A helical minibinder against a YafQ family toxin

Target sequence: MRMIEPTSQFRRDYKRELKGPYRLALQGQENELSAIIELLACDEALPARCRDHGLGGALRDCRDCHVRPDLLLIYRKPDAGTLQLIRLGSHSELGF

Starting binder sequence: NVEKEKKELEKDLKALKRFVEKMRKKGKLTKAQEELVEVVEEQVENLLENAKGDDEEDELMFLLSRRFVKRVMKKILQ

Folding the sequences together gives this model.
């Protein structure tokens, strides 16, 4: 299981999204965000609906998966023991 | 609710430690399971020691840690 490392920007994104339209995906012990992060930390496959995929350009070492259709988790695995949480937000919020 | 999640995580960590000790005495832990337990316990203990418990960003880490504790226990029971 990987160590979870939220970035400062992810922490700000998370705090924002707790007050946003997708807050239910973030609330409770078995919320959708926590479930996806658990799978990622354990190197288990995400459900197809998450449309997990690699990013290009400046973000080519990062991946994008969908917690909800318009709620994206941007993450990377910089080594065998680490899961970094980079961004959390809508396509519009993240500039996609 | 951050303070509540912190207290629940403390309770879950204690339950994990008792469960692991029981399984260790029975000789029921593989090397891979021992390594998984060590990673989860260390991550949870570091979080509990260093987190203020009054910050919304810490709430996510508490919730995740509780999920990992439950996962480890399930893996050992299988």
């Amino acid at each position: 299981m990987r160590m979870i490392e939220p970035t400062s920007q992810f922490r700000r994104d998370y705090k924002r999204e707790l007050k946003g339209p997708y807050r239910l995906a973030l609330q409770g012990q078995e919320n959708e965000l926590s479930a996806i992060i658990e799978l990622l930390a354990c190197d288990e496959a995400l459900p197809a609906r998450c449309r997990d995929h690699g990013l290009g350009g400046a973000l080519r070492d990062c991946r994008d998966c969908h917690v909800r259709p318009d709620l994206l988790l941007i993450y990377r695995k910089p080594d065998a023991g680490t899961l970094q949480l980079i961004r959390l937000g809508s396509h519009s919020e993240l500039g996609f | 609710n951050v303070e509540k999640e912190k207290k629940e995580l403390e309770k879950d960590l204690k339950a994990l430690k008792r469960f692991v000790e029981k399984m260790r005495k029975k000789g029921k832990l593989t090397k891979a399971q021992e390594e998984l337990v060590e990673v989860v316990e260390e991550q949870v203990e570091n979080l509990l020691e260093n987190a203020k418990g009054d910050d919304e960003e810490d709430e996510l880490m508490f919730l995740l840690s509780r999920r990992f504790v439950k996962r480890v226990m399930k893996k050992i029971l299988q």

The target is a YafQ family toxin from a type II toxin-antitoxin system of Cupriavidus. The site combines its N-terminal segment (Met1 to Pro6), a helix bearing Phe10, Arg11 and Tyr14, a loop around Gln29, and another helix running through Leu33, Ile37 and Glu38.

The 78-residue binder meets this surface mainly with its third helix. At the start, its Leu60, Met61, Leu64 and Phe68 lie against largely nonpolar parts of the target, while its Asp58, Arg67 and Arg71 form salt bridges. Val40, on the binder's second helix, touches the target's Met1. All structures and binding effects described here, however plausible, are computed and have not been measured. Each variant is made from the working design, the best so far, and compared with it.

1. Glutamine in place of Glu57, together with serine in place of Leu60, is predicted to bind worse. The binder's Leu60 rests against the target's Phe10, Tyr14 and Leu33, whereas the small, polar serine reaches only Tyr14 and Lys15. Gln57 stays beside the target's Arg11 and adds Arg12. The pose shifts, giving the binder's Glu56 a salt bridge to the target's Lys15 but costing contacts with Ile4, Ser34 and Gln29. Lost hydrophobic contact at position 60 is a likely cause, though the mutations are not separated. The starting sequence remains the working design.

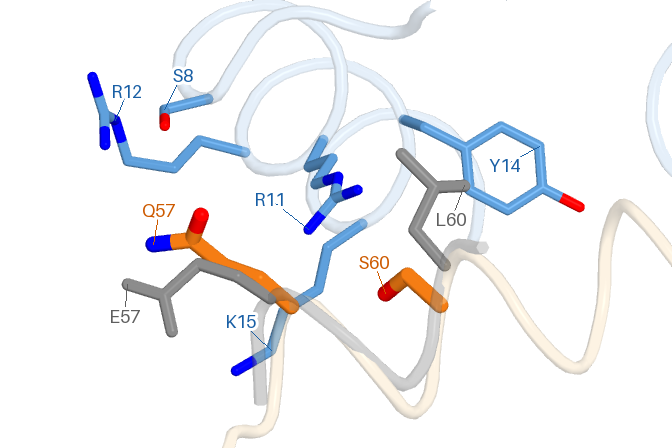
Serine in place of Leu60 and glutamine in place of Glu57 near the target's Arg11, Tyr14 and Lys15, with the old binder laid onto the new pose, old side chains gray, new ones orange and target residues blue. Throughout, dashed lines are the polar contacts of just the one model drawn; the text counts only contacts that most of the models share.

2. With lysine in place of Glu42 and isoleucine in place of Leu64, the modelled interaction gets stronger. Binder position 42 makes no lasting contact with the target in either form. Ile64 keeps the leucine's contacts with the target's Ser34 and Ile37 and also reaches Ile4, while the binder's Arg66 lies less closely against Gln29. The branched isoleucine may fit this nonpolar surface better, although a longer-range effect of the charge reversal cannot be excluded. Both mutations enter the working design.

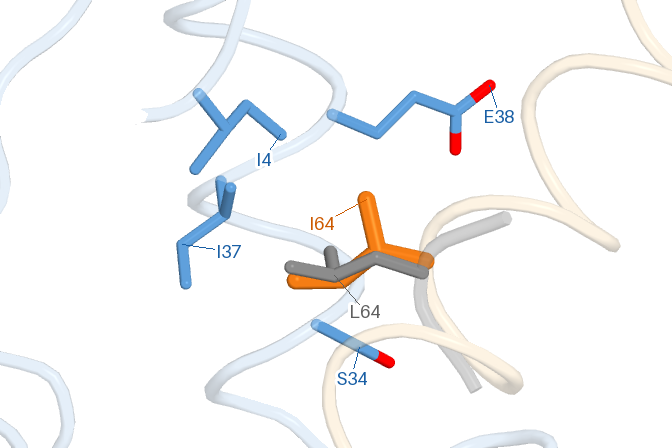
Isoleucine in place of Leu64, with the target's Ile4, Ser34, Ile37 and Glu38.

3. Isoleucine in place of Gln43 and glutamine in place of Glu57 are together predicted to be harmless, with no clear gain. The binder's Gln43 hydrogen-bonds to the backbone of the target's Ile4; isoleucine cannot, and only grazes Met1. Gln57 gives up the salt bridge that Glu57 now makes to the target's Arg11, but stays against that residue and touches Pro6, and the binder's Glu56 gains contact with Tyr14. Neither polar interaction appears essential, which points toward the serine as the trouble in variant 1. The working design is unchanged.

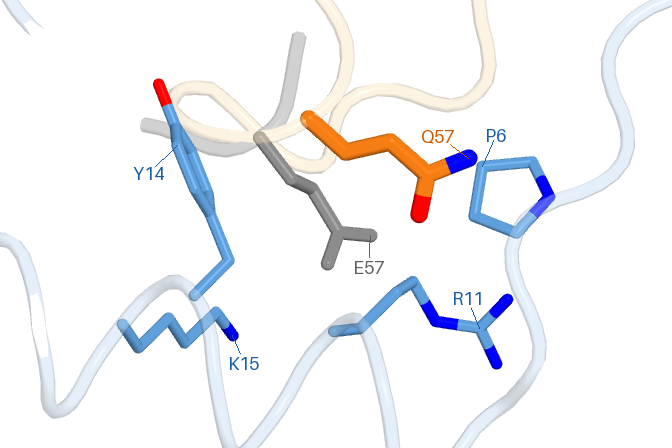
Glutamine in place of Glu57, with the target's Pro6, Arg11, Tyr14 and Lys15.

4. A variant with phenylalanine in place of Val40 and tryptophan in place of Arg71 is less likely to bind, by the model. Phe40 touches the target's Met1, as valine does. Trp71 keeps contact with the target's Cys42, which the binder's Phe68 now also meets, but loses the arginine's salt bridges to Glu38 and Glu44. A bulky ring may be ill suited to this acidic patch, or the phenylalanine may be too large for its place; the pair does not distinguish them. Neither is kept.

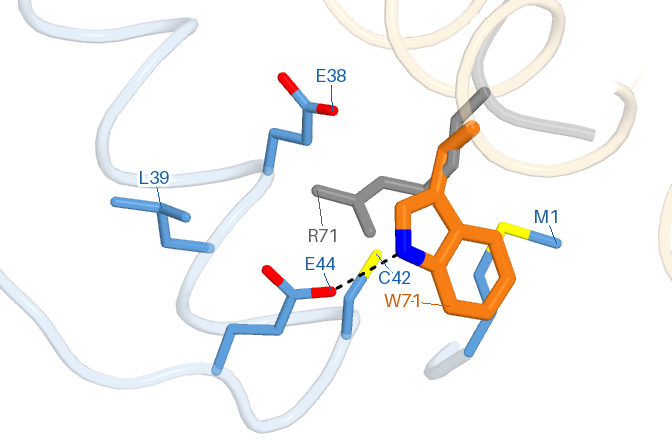
Tryptophan in place of Arg71, with the target's Glu38, Cys42 and Glu44.

5. Tyrosine in place of Gln43, combined with serine in place of Arg66, is predicted to be very harmful. The model finds no reliable placement for the binder, so new contacts cannot be read. The original residues hydrogen-bond to the target's Ile4 backbone and Gln29, respectively. Since variant 3 tolerates losing the bond to Ile4, the bulk of tyrosine or the shortening at position 66 is a more plausible cause. The variant is dropped.

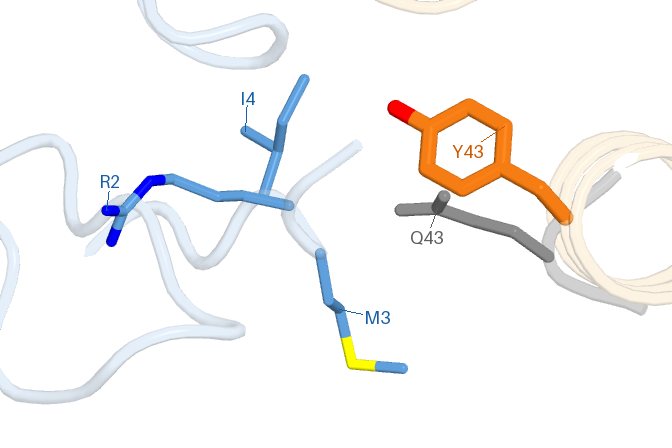
Tyrosine in place of Gln43, with the variant laid onto the earlier design's pose beside the target's Arg2, Met3 and Ile4.

6. Methionine in place of Arg71 leaves the modelled interaction about as strong as before. The salt bridges to the target's Glu38 and Glu44 disappear, and methionine only brushes Met1, Glu38 and Cys42. Exposed ion pairs often contribute little because water competes for both charges, and that may apply here. Their loss alone is thus unlikely to explain variant 4. The working design retains Arg71.

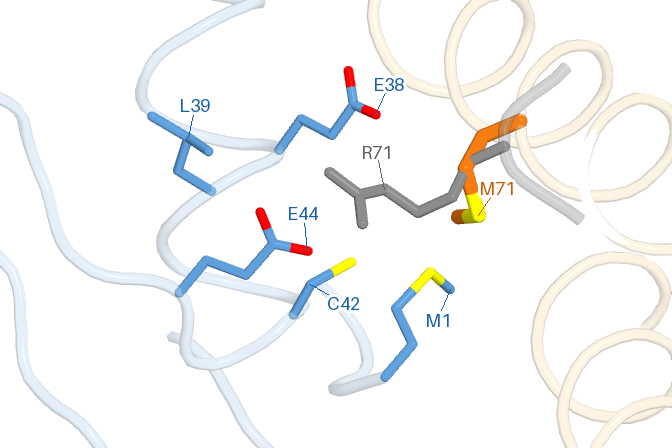
Methionine in place of Arg71, with the target's Met1, Glu38, Cys42 and Glu44.

7. The modelled interaction gets much weaker with glutamine in place of Leu60 and tyrosine in place of Arg71. Gln60 hydrogen-bonds to the target's Tyr14, Asn31 and Ser34, but loses the leucine's contacts with Phe10 and Leu33. Tyr71 touches the target's Cys42 and forms no salt bridge. The new hydrogen bonds probably fail to repay the cost of stripping water from an amide and giving up hydrophobic contact, though the ring at 71 may share responsibility. Both mutations are discarded.

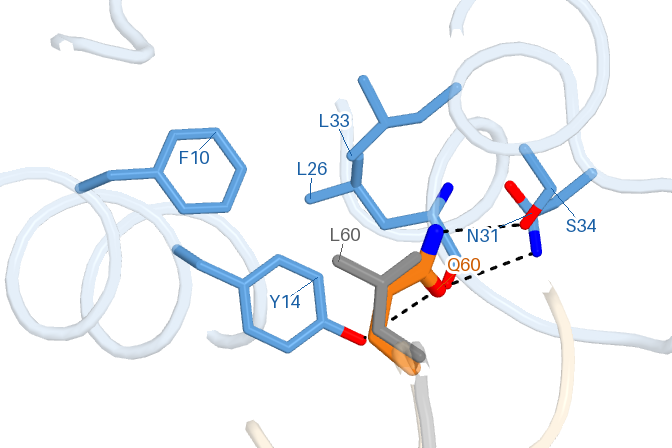
Glutamine in place of Leu60, with the target's Phe10, Tyr14, Asn31, Leu33 and Ser34.

8. Glutamine in place of Met61, with glutamate in place of Lys70, is predicted to be harmful. The binder's Met61 lies against the target's Ile4, while the more polar glutamine makes only glancing contact with Pro6 and Arg11. Lys70 hardly meets the target's Gln29, but Glu70 brings a negative charge close to its Glu30. Lost nonpolar contact and charge repulsion are both reasonable explanations. The working design stands.

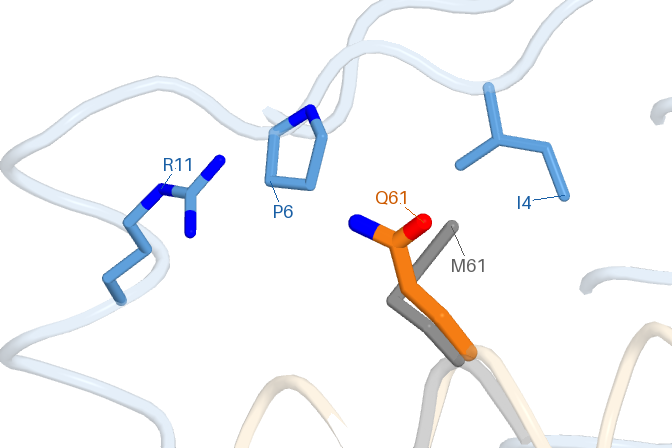
Glutamine in place of Met61, with the target's Ile4, Pro6 and Arg11.

9. Given proline in place of Val40 and methionine in place of Leu63, the binder is predicted to bind worse. Pro40 still touches the target's Met1, but proline lacks a backbone amide hydrogen and may disturb the binder's second helix. Met63 exchanges the leucine's steady contact with the target's Gln29 for faint ones spread over Tyr14, Leu26, Gly28, Gln29, Asn31 and Ser34, suggesting a flexible side chain with no settled seat. Neither is carried forward.

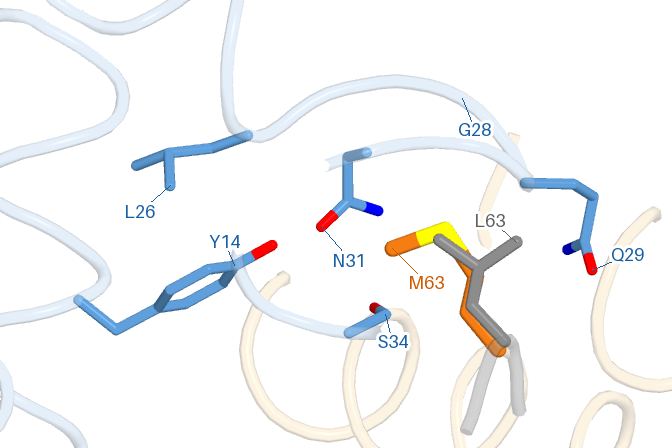
Methionine in place of Leu63, with the target's Tyr14, Leu26, Gly28, Gln29, Asn31 and Ser34.

10. Leucine in place of Val39 and threonine in place of Arg66 make the design less likely to bind, by the model. Leu39 sits more firmly against the target's Met1 than valine does, but the short Thr66 loses the hydrogen bond to Gln29 and has no lasting target contact. Variant 5 also shortens this residue, so arginine's reach may matter, although neither variant changes it alone. Val39 and Arg66 stay.

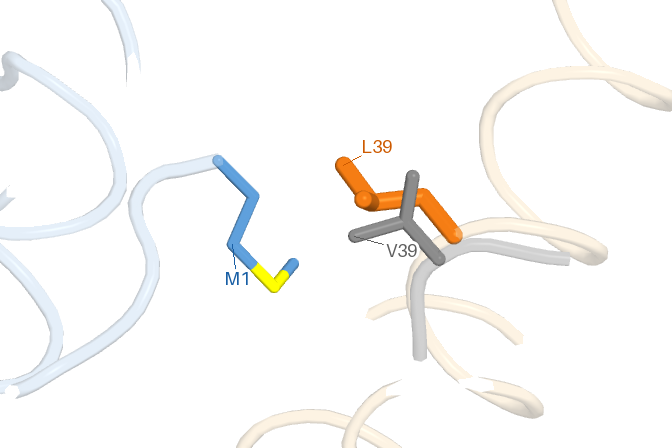
Leucine in place of Val39, with the target's Met1.

11. With tyrosine in place of Met61 and valine in place of Leu63, the design is predicted to bind better. Tyr61 lies against the target's Pro6, where methionine meets Ile4. Val63 maintains contact with the target's Gln29, and the binder's Glu57 gains contact with Tyr14. Aromatic rings often stack well on proline, and a compact valine may sit more easily against the loop, so either could contribute. This variant becomes the working design.

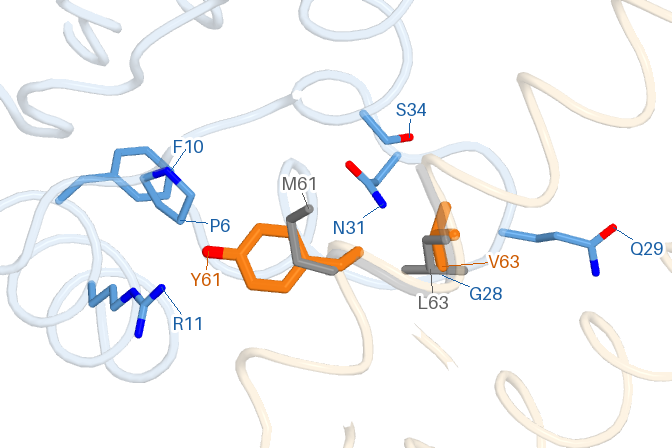
Tyrosine in place of Met61 and valine in place of Leu63, with the target's Pro6, Phe10, Arg11 and Gln29.

12. Glycine in place of Leu60, along with asparagine in place of Phe68, makes binding far less likely, by the model. No dependable arrangement of the complex emerges. Glycine removes the side chain that covers the target's Phe10, Tyr14 and Leu33, and tends to destabilize helices. Asparagine puts a small polar group where phenylalanine meets the target's Met1, Ile4, Glu38 and Ala41. Stripping both hydrophobic groups probably leaves too little to hold the third helix on the site. The variant is set aside.

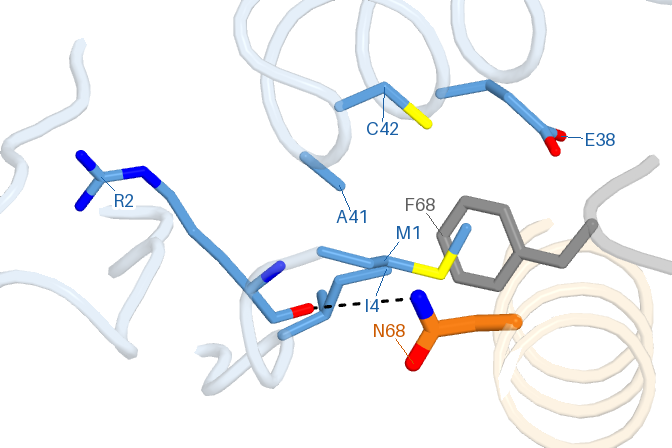
Asparagine in place of Phe68, with the target's Met1, Ile4, Glu38 and Ala41.

13. Leucine in place of Phe68 is predicted to be helpful. Leu68 keeps contact with the target's Met1 and Glu38 but no longer reaches Ile4 or Ala41. Meanwhile the binder's second helix engages more closely, with Val39 against the target's Met1 and Gln43 against Met3 and Ile4. A smaller side chain that is still hydrophobic may let the target's N-terminal segment settle against that helix. Leu68 joins the working design.

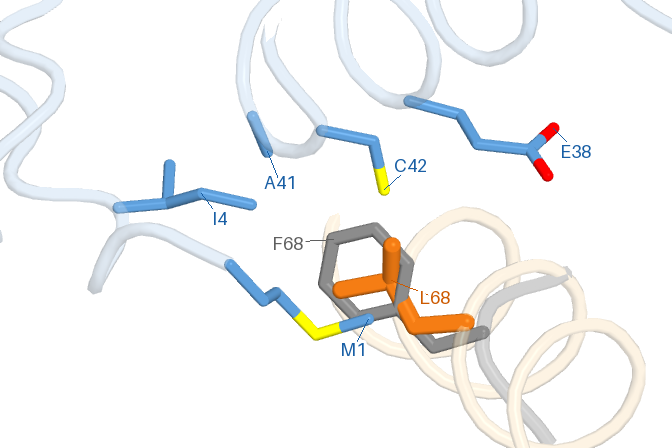
Leucine in place of Phe68, with the target's Met1, Ile4, Glu38 and Ala41.

14. The modelled interaction gets weaker with arginine in place of Glu5 and leucine in place of Val63. Arg5, on the binder's first helix, lies against the target's Gln29, which glutamate only skims. The restored Leu63 trades valine's steady contact with Gln29 for slight ones with Gly28, Gln29, Asn31 and Ser34, and the binder's Gln43 loses its hydrogen bond to the target's Ile4 backbone. This fits a preference for a compact residue at 63, though Arg5 may also interfere. The working design keeps Glu5 and Val63.

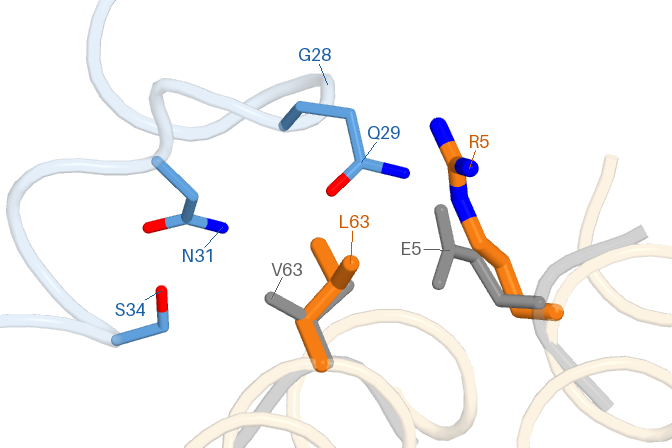
Arginine in place of Glu5 and leucine in place of Val63, with the target's Gly28, Gln29, Asn31 and Ser34.

15. Proline in place of Glu56 is predicted to make little difference. Either residue only grazes the target's Tyr14 and Leu18. Position 56 lies at the start of the binder's third helix, where proline needs no backbone hydrogen bond to a preceding turn, which may explain the tolerance. Glu56 is retained.

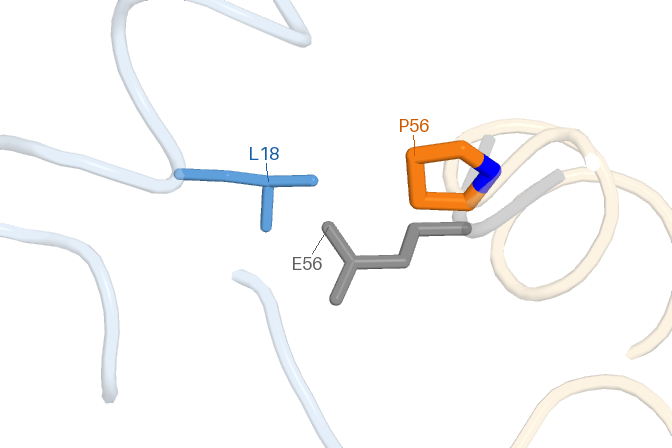
Proline in place of Glu56, with the target's Leu18.

16. Lysine in place of Leu60 is predicted to bind far worse. The model can no longer position the binder with any certainty. In the working design, this leucine covers the target's Phe10, Tyr14 and Leu33, and burying a charged amine there would probably be costly. As a single mutation, it shows the sensitivity of position 60 directly and agrees with the variants carrying serine, glutamine and glycine. Leu60 stays.

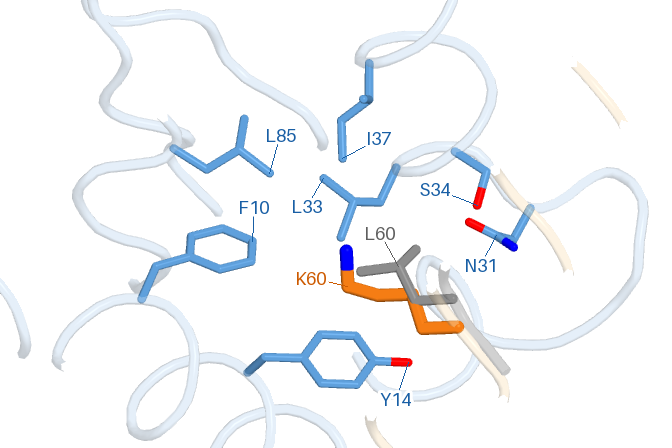
Lysine in place of Leu60, with the target's Phe10, Tyr14, Leu33 and Ile37.

17. Leucine in place of Gln43, together with phenylalanine in place of Leu47, makes the design more likely to bind, by the model. Leu43 gives up the hydrogen bond to the target's Ile4 backbone but stays against Met3 and Ile4. Phe47 reaches the target's Ile4 and Pro6, where leucine has no lasting contact, and the binder's Lys42 now meets Met3. Broader nonpolar coverage of the N-terminal segment is the likely benefit, although the share of each mutation is unknown. Both are kept.

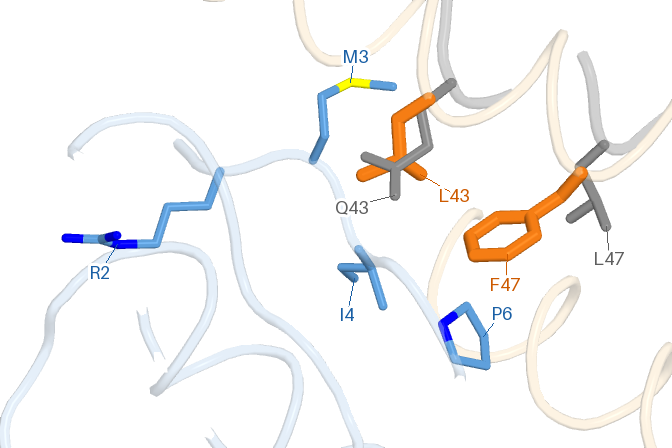
Leucine in place of Gln43 and phenylalanine in place of Leu47, with the target's Met3, Ile4 and Pro6.

The best design overall is variant 17, which differs from the start by Lys42, Leu43, Phe47, Tyr61, Val63, Ile64 and Leu68. It is predicted to bind far better than the starting binder, and the model is confident of its interface.

Final binder sequence: NVEKEKKELEKDLKALKRFVEKMRKKGKLTKAQEELVEVVEKLVENFLENAKGDDEEDELYFVISRRLVKRVMKKILQ

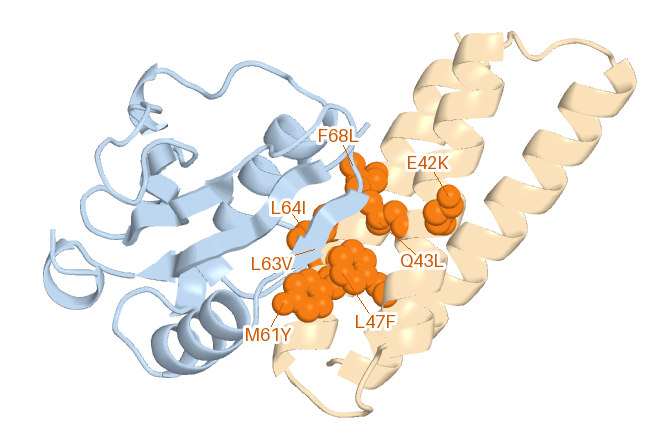
The whole final complex, with the target pale blue, the binder pale orange and the side chains that differ from the start as orange spheres.

Against this target, the predictions favor a well-fitted hydrophobic face. The clearest preference is for leucine at binder position 60, over the target's Phe10, Tyr14 and Leu33. At 68, beside Met1 and Glu38, leucine is favored over phenylalanine. Support for the rest comes from paired mutations: isoleucine at 64 against the target's Ser34 and Ile37, aromatic rings at 47 and 61 against Pro6, leucine at 43 along Met3 and Ile4, and a compact valine at 63 beside Gln29.

Around this face, the binder's Glu57 pairs with the target's Arg11, Asp55 with Lys15, Arg67 with Glu30 and Glu38, and Arg71 with Glu38 and Glu44. The charges at 57 and 71 appear dispensable, and those at 55 and 67 are untested. Above all, the predictions argue against glycine or a polar or charged residue at 60. More tentatively, they disfavor a short side chain at 66, an acid at 70 near the target's Glu30, glutamine at 61, a large ring at 71, and proline or phenylalanine at 40.